Client: The target is toxin HicA from Candidatus Daviesbacteria: MASFRPKEIISVLEKFGFIRKRQSGSHVIMYHPNTKITISVPIHTKDIKRGLVMGIIKQAHSTEEEFLKLK

My starting antibody Fv, numbered sequentially along each chain: VH: QVQLLESGGKLVKPGGSLRLSCAASGFPFSNSNMIWIRQAPGKGLEWISYITPGQSMKIYADSLMGRFTISRDNAKNSLYLQMNSLRTEDTAVYYCARPELHESKSGQYVHVIAHWGQGTLVTVSS VL: DIVMTQSPLSLPVTPGEPASISCRSSQSLDVDPDFTFLEWYLQKPGQSPQLLIYLVSNRASGVPDRFSGSGSGTDFTLKISRVEAEDAGVYYCMQLLDGKYTFGGGTKVEIK

The two are predicted to dock like this:
């Protein structure tokens, strides 16, 4: 079962064209200027829970396999 | 060094079809977003299409609805543009381009169109 | 749809003199307080475009400091403090507020 640290998720999202728009306390807000999609990533945790990781992957219109390749 | 080389531009009659290719090297192509932009002779720049890594998202300029398809083959480090139902107004130099993440001095992040190919000329004429 | 209008269309300049290029958008680009997606590109004769300025005023790597960008809202300006022969070409502004890359019509800078 693959796990992702917050910095790894942010890095993969940047490869998909997201940018760090702002930090809201315990989260970094990621924004894609071309699609206008916004994704919130928690940053005060060692590993992001799998349910949240899969939700982020779905919001990015991607797959777990693609996220692992870009990790 | 990042290199982008478009090919496949030629003379085509209206209503015809043409596939453009862009050979990429010097960067991890499979991790990169890619863009097509065109320029009609003596005219300005016009964005055509955008594709994410893995082809999960493809975005097109509204004026091209349904006539053009962007795709990629990551094993061949190649970007493609399939152009159908060509019209004389599609006559242009077609560029492939690679956006790149930049950080400003004040810490803001943005993807800018940092790398452009040399272009390939498509002429649509009877 | 956002329309980007540049002026002048053509700008003949004597080497060593300043140049100023205007770009106007049909809508304010300052919707987000942290990001104004306004860029400038140069296409030199016979070459592909190259990035000059992003986020209104940030020079891309390798761009000389004689180039400066400014503006807000709907009005943006690129200035060249002392034009050199290598600055000849067509300058384009570009916006991304609506998720679409929209270029201005271009300003041709000619060296006299």
């Amino acid at each position: 079962m693959a796990s992702f640290r917050p910095k790894e998720i942010i890095s993969v999202l940047e490869k998909f064209g997201f940018i760090r728009k702002r930090q809201s306390g315990s989260h970094v807000i990621m924004y894609h200027p071309n699609t206008k999609i916004t994704i919130s990533v928690p940053i005060h945790t060692k590993d992001i829970k799998r349910g949240l990781v899969m939700g982020i992957i779905k919001q990015a219109h991607s797959t777990e396999e693609e996220f692992l390749k870009l990790k | 060094q990042v290199q982008l080389l478009e090919s496949g531009g030629k003379l085509v009659k209206p209503g015809g079809s043409l596939r453009l290719s862009c050979a990429a090297s010097g960067f991890p192509f499979s991790n990169s977003n890619m863009i097509w932009i065109r320029q009609a002779p003596g005219k300005g720049l016009e964005w055509i299409s955008y594709i994410t890594p893995g082809q999960s998202m493809k975005i097109y300029a509204d004026s091209l609805m349904g006539r053009f398809t962007i795709s990629r083959d990551n094993a061949k480090n190649s970007l493609y543009l399939q152009m159908n139902s060509l019209r004389t107004e599609d006559t242009a130099v077609y560029y492939c381009a690679r956006p790149e993440l930049h950080e400003s001095k004040s810490g803001q992040y943005v993807h800018v169109i940092a790398h452009w190919g040399q272009g390939t000329l498509v002429t649509v004429s009877s | 749809d956002i329309v980007m209008t540049q002026s002048p269309l053509s700008l003949p300049v004597t080497p060593g003199e300043p140049a100023s290029i205007s770009c106007r958008s049909s809508q304010s680009l300052d919707v987000d307080p942290d990001f104004t997606f306004l860029e400038w590109y140069l296409q030199k004769p016979g070459q592909s475009p190259q990035l000059l300025i992003y986020l209104v005023s940030n020079r891309a790597s390798g761009v000389p400091d004689r180039f400066s960008g400014s503006g807000s809202g709907t009005d943006f300006t690129l200035k060249i403090s002392r034009v050199e022969a290598e600055d000849a070409g067509v300058y384009y502004c570009m916006q991304l507020l609506d998720g679409k890359y929209t270029f201005g019509g271009g300003t041709k800078v000619e060296i006299k």

Consultant: The structures and effects I describe are computed predictions and may not reflect real binding.

Client: Light-chain D32 forms a salt bridge with target K21, and light-chain D98 grazes target K36. Is D32E/D98W favourable or unfavourable?

Consultant: Strongly unfavourable, as predicted, with no reliable pose. A longer acid or a bulky ring may fit poorly, but I can't separate the two.

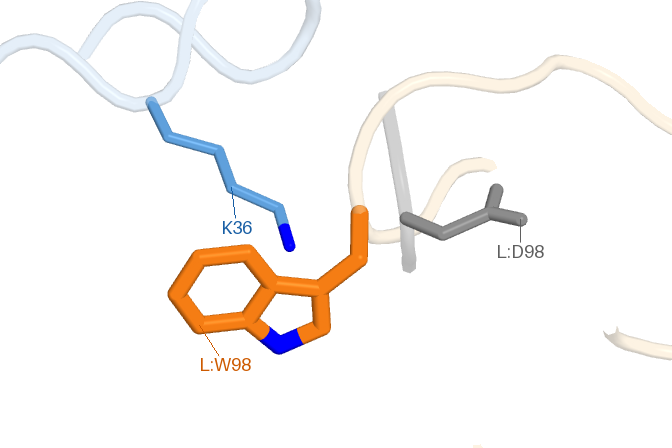
Light-chain D98W overlaid on the starting pose near target K36, with the old side chain gray, the new orange and the target blue. Throughout, dashed lines are the polar contacts of just the one model drawn; the discussion ignores those that don't recur across predictions.

Client: Heavy-chain N33, in CDR-H1, hydrogen-bonds to target K15's backbone. What should N33D do?

Consultant: It is expected to diminish binding sharply, leaving the pose uncertain. Aspartate cannot donate a hydrogen bond as asparagine does, which may explain it.

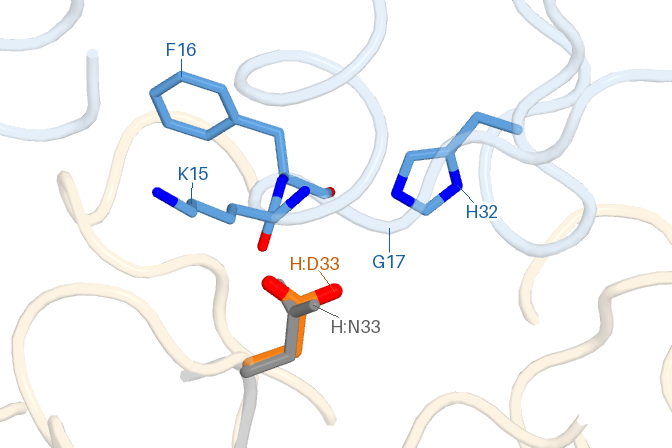
Heavy-chain N33D overlaid near target K15, F16, G17 and H32.

Client: Light-chain L96 rests against target P33. Does light-chain L96D/D98A hold on more tightly?

Consultant: Seemingly not; its predicted grip loosens greatly, with no dependable pose. Charge may suit the nonpolar proline badly, though D98A could contribute.

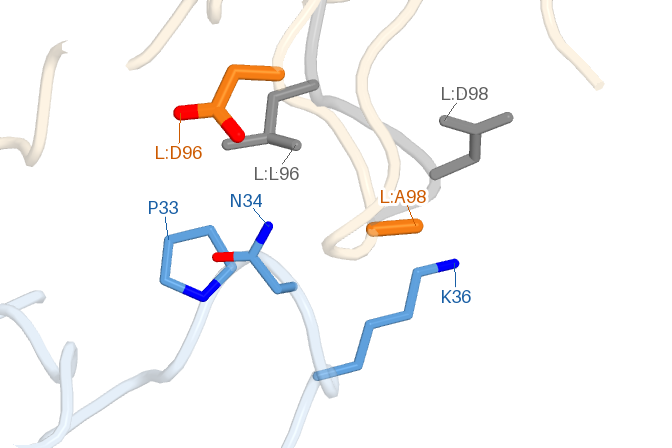
Light-chain L96D/D98A overlaid near target P33, N34 and K36.

Client: Light-chain G99 skims target P33, N34 and K36. Is G99N worth pursuing?

Consultant: No, it is predicted to bind far worse, and its placement is unresolved. This part of CDR-L3 may need glycine's smallness or flexibility.

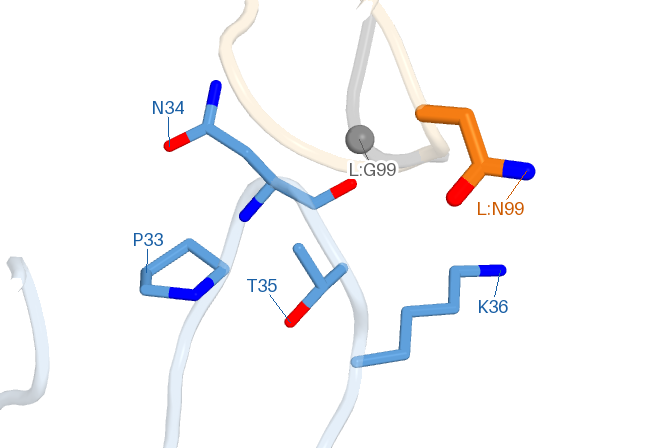
Light-chain G99N overlaid near target P33, N34, T35 and K36.

Client: Heavy-chain H111 hydrogen-bonds to the backbone of target E14 and F18 and lies against G17. Does H111D with light-chain G99S leave affinity intact?

Consultant: No, predicted affinity drops steeply, without a trustworthy pose. Losing histidine's hydrogen bonds or replacing the glycine could each be responsible.

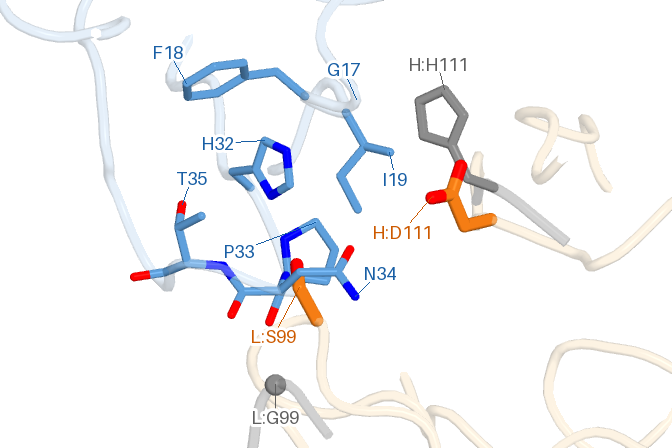
Heavy-chain H111D and light-chain G99S overlaid near target G17, F18, P33 and N34.

Client: Heavy-chain Y50 hydrogen-bonds to target H32 and contacts N34; light-chain F37 touches target I19 and P33. How do you rate Y50R/F37G?

Consultant: Very unfavourable in the prediction, and no clear pose emerges. Removing both aromatic rings probably costs packing, though neither edit is isolated.

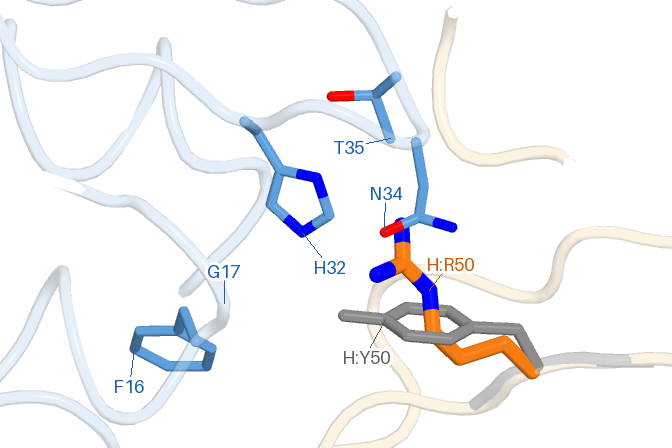
Heavy-chain Y50R overlaid near target F16, G17, H32 and N34.

Client: Heavy-chain P53, in CDR-H2, sits against target F16. What is the expected effect of P53M?

Consultant: It is expected to enhance binding, and becomes the incumbent. Flexible, nonpolar methionine keeps that contact and may fit the ring better. Heavy-chain N33's hydrogen bond moves to target F16's backbone, and H111 gains one to K15's, although light-chain D32's salt bridge goes.

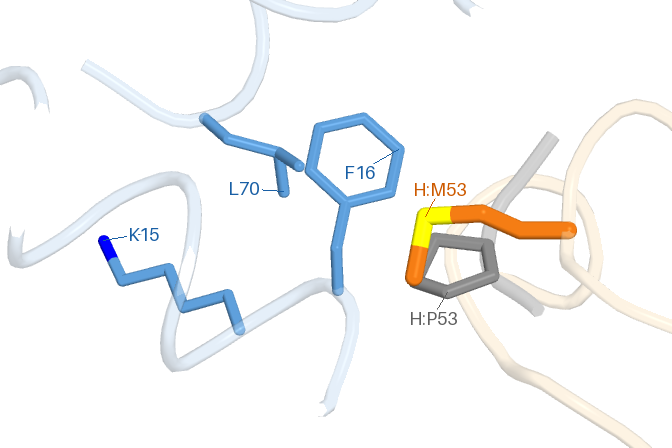
Heavy-chain P53M with target K15, F16 and L70.

Client: Heavy-chain L101 contacts target E14 and K15, and light-chain F35 contacts target I19. Does L101Q/F35Y grip more tightly?

Consultant: Seemingly yes, by the prediction, so both edits join the incumbent. Q101 hydrogen-bonds to target E14's backbone. Y35 keeps the I19 contact, adds packing on R20 and bonds to its backbone, while light-chain D32's salt bridge returns. Satisfying exposed backbone groups plausibly helps, but I can't credit either edit alone.

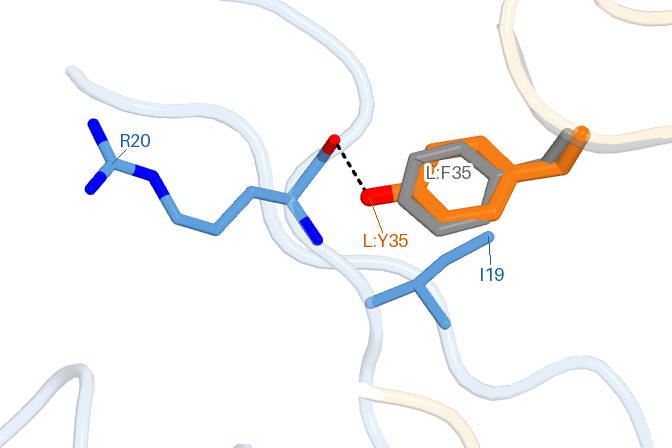
Light-chain F35Y with target I19 and R20.

Client: Heavy-chain Q108, in CDR-H3, has no consistent target contact. Is Q108R worth pursuing?

Consultant: Not for binding, which is predicted to stay about the same. The arginine only brushes target R20, probably too peripheral to matter. The incumbent stays.

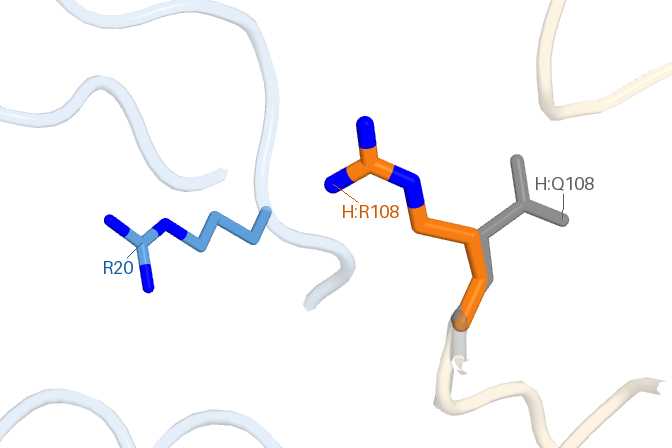
Heavy-chain Q108R with target R20.

Client: Heavy-chain N33 now bonds to target F16's backbone, and heavy-chain T52 grazes target T35. Does N33Q/T52N preserve affinity?

Consultant: No, computed affinity falls a long way. Both new residues make only glancing contacts. The F16 bond disappears, as do heavy-chain Q101's bond to target E14 and N31's packing on target L70. Contacts gained elsewhere apparently don't compensate.

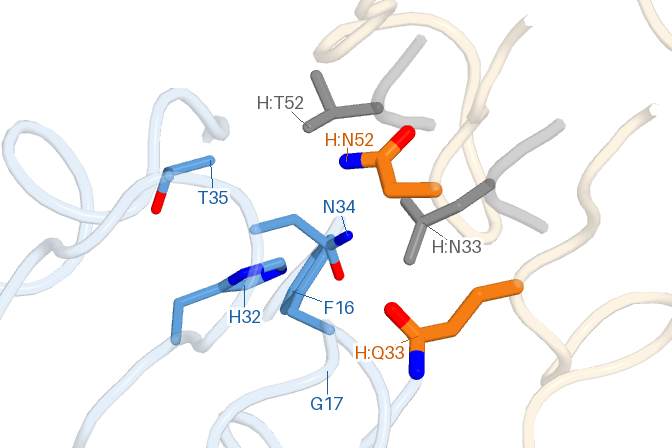
Heavy-chain N33Q/T52N with target F16, G17, H32, N34 and T35.

Client: Heavy-chain Y109 leans on target E14. Is Y109S favourable or unfavourable?

Consultant: Neither; the prediction looks neutral, so the incumbent stands. Serine still touches E14, suggesting the ring is dispensable, although heavy-chain Q101 loses its hydrogen bond.

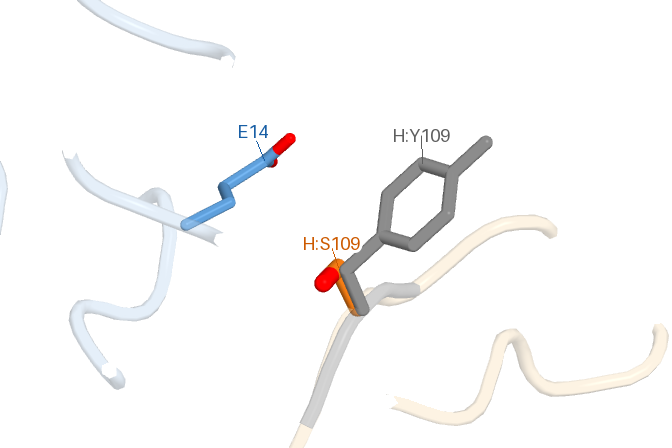
Heavy-chain Y109S with target E14.

Client: What do you expect from heavy-chain N33Q alone, replacing the asparagine bonded to target F16?

Consultant: It is expected to diminish binding, though less than with T52N. Glutamine merely grazes F16, and heavy-chain Y50's regained bond to target H32 doesn't make up for it. Taken with N33D, this suggests both length and a hydrogen-bond donor matter.

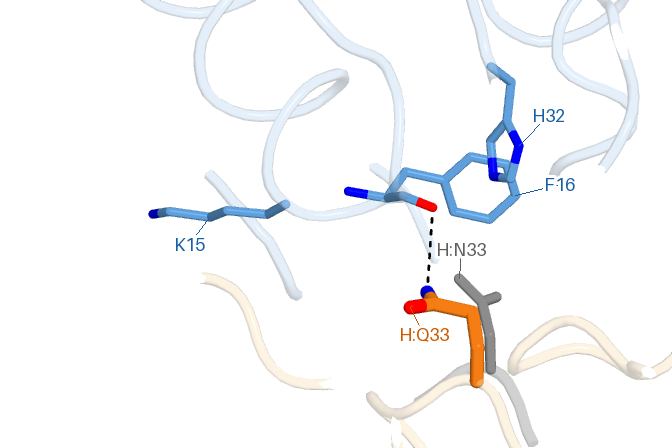
Heavy-chain N33Q with target K15, F16 and H32.

Client: Heavy-chain G54 skims target E66, and light-chain D32 pairs with target K21. Does G54N/D32S hold on more tightly?

Consultant: Seemingly not; its modelled grip stays similar, and the incumbent remains. N54 hydrogen-bonds to target E66 and H61's backbone, and S32 to K21's backbone. The salt bridge and light-chain Y35's contacts with target R20 vanish, so gains and losses may cancel.

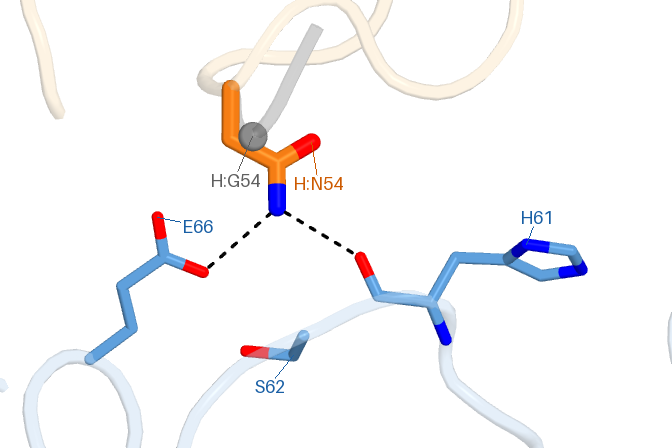
Heavy-chain G54N with target H61, S62 and E66.

Client: Heavy-chain M57 lies across target T35, I37 and H61. Is M57I worth pursuing?

Consultant: Not for binding; the prediction is essentially unchanged, so I keep the incumbent. The shorter isoleucine retains T35 and H61 but misses I37. Heavy-chain Q55 replaces S56 in bonding to target H61, perhaps preserving the balance.

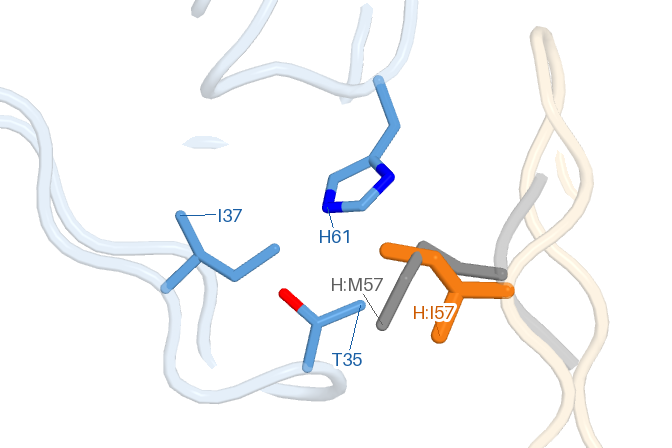
Heavy-chain M57I with target T35, I37 and H61.

Client: Does heavy-chain G54N alone, at the glycine beside target E66, leave affinity intact?

Consultant: No, predicted affinity drops sharply. N54 again bonds to target H61 and E66, but the pose shifts. Heavy-chain N31 leaves target L70, M57 leaves H61, and light-chain Y35 loses its bond to target R20. New hydrogen bonds may come at the expense of overall fit; the contacts don't establish why adding light-chain D32S avoids the penalty.

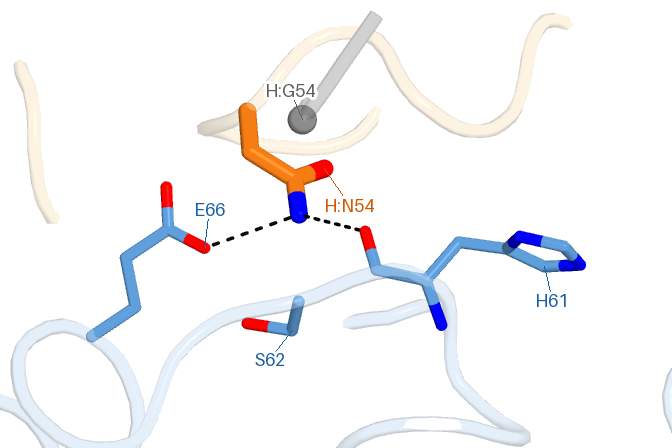
Heavy-chain G54N with target H61, S62 and E66.

Client: Heavy-chain Y109 touches target E14, and light-chain D32 makes its salt bridge to target K21. Is Y109S/D32S favourable or unfavourable?

Consultant: Neither; it is predicted to be neutral. Both serines still touch those partners. The salt bridge goes, along with the backbone bonds from heavy-chain Q101 and light-chain Y35, but new packing by light-chain V31 on target K21 and Y31 may compensate.

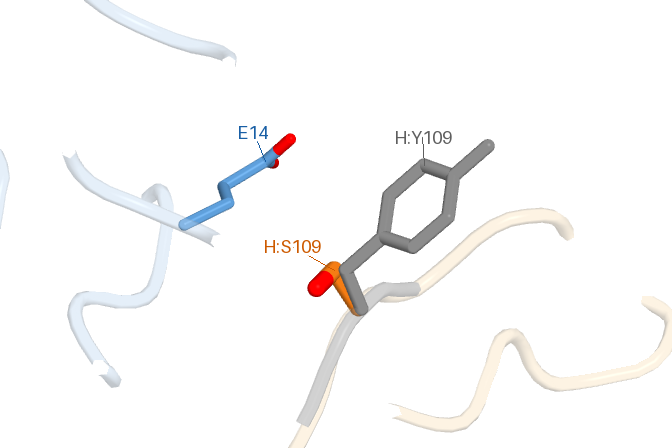
Heavy-chain Y109S with target E14.

Client: Which candidate is best overall?

Consultant: The incumbent, carrying heavy-chain P53M/L101Q and light-chain F35Y. It is predicted to bind far better than the start, with a confidently modelled interface: VH: QVQLLESGGKLVKPGGSLRLSCAASGFPFSNSNMIWIRQAPGKGLEWISYITMGQSMKIYADSLMGRFTISRDNAKNSLYLQMNSLRTEDTAVYYCARPEQHESKSGQYVHVIAHWGQGTLVTVSS VL: DIVMTQSPLSLPVTPGEPASISCRSSQSLDVDPDYTFLEWYLQKPGQSPQLLIYLVSNRASGVPDRFSGSGSGTDFTLKISRVEAEDAGVYYCMQLLDGKYTFGGGTKVEIK

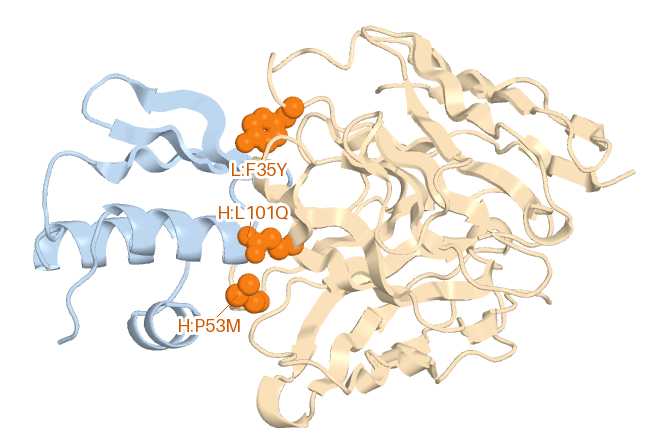
The final complex, with the target pale blue, the binder pale orange and the changed side chains as orange spheres.

Client: What does this target want from a binder?

Consultant: The predictions favour hydrogen bonds to the target's backbone from E14 to R20, supplied by heavy-chain N33, Q101 and H111 and light-chain Y35, with methionine at heavy-chain 53 against target F16. Around target H32 to N34, they favour keeping the aromatic heavy-chain Y50 and light-chain F37, nonpolar light-chain L96 and tiny G99, though only G99 was changed alone.

Heavy-chain 108 and 109 look tolerant, heavy-chain 57 accepts either methionine or isoleucine, and the salt bridge to target K21 appears replaceable. The predictions argue against an acid or a longer amide at heavy-chain 33, asparagine at light-chain 99, and heavy-chain G54N by itself, whose extra hydrogen bonds come with a shifted pose.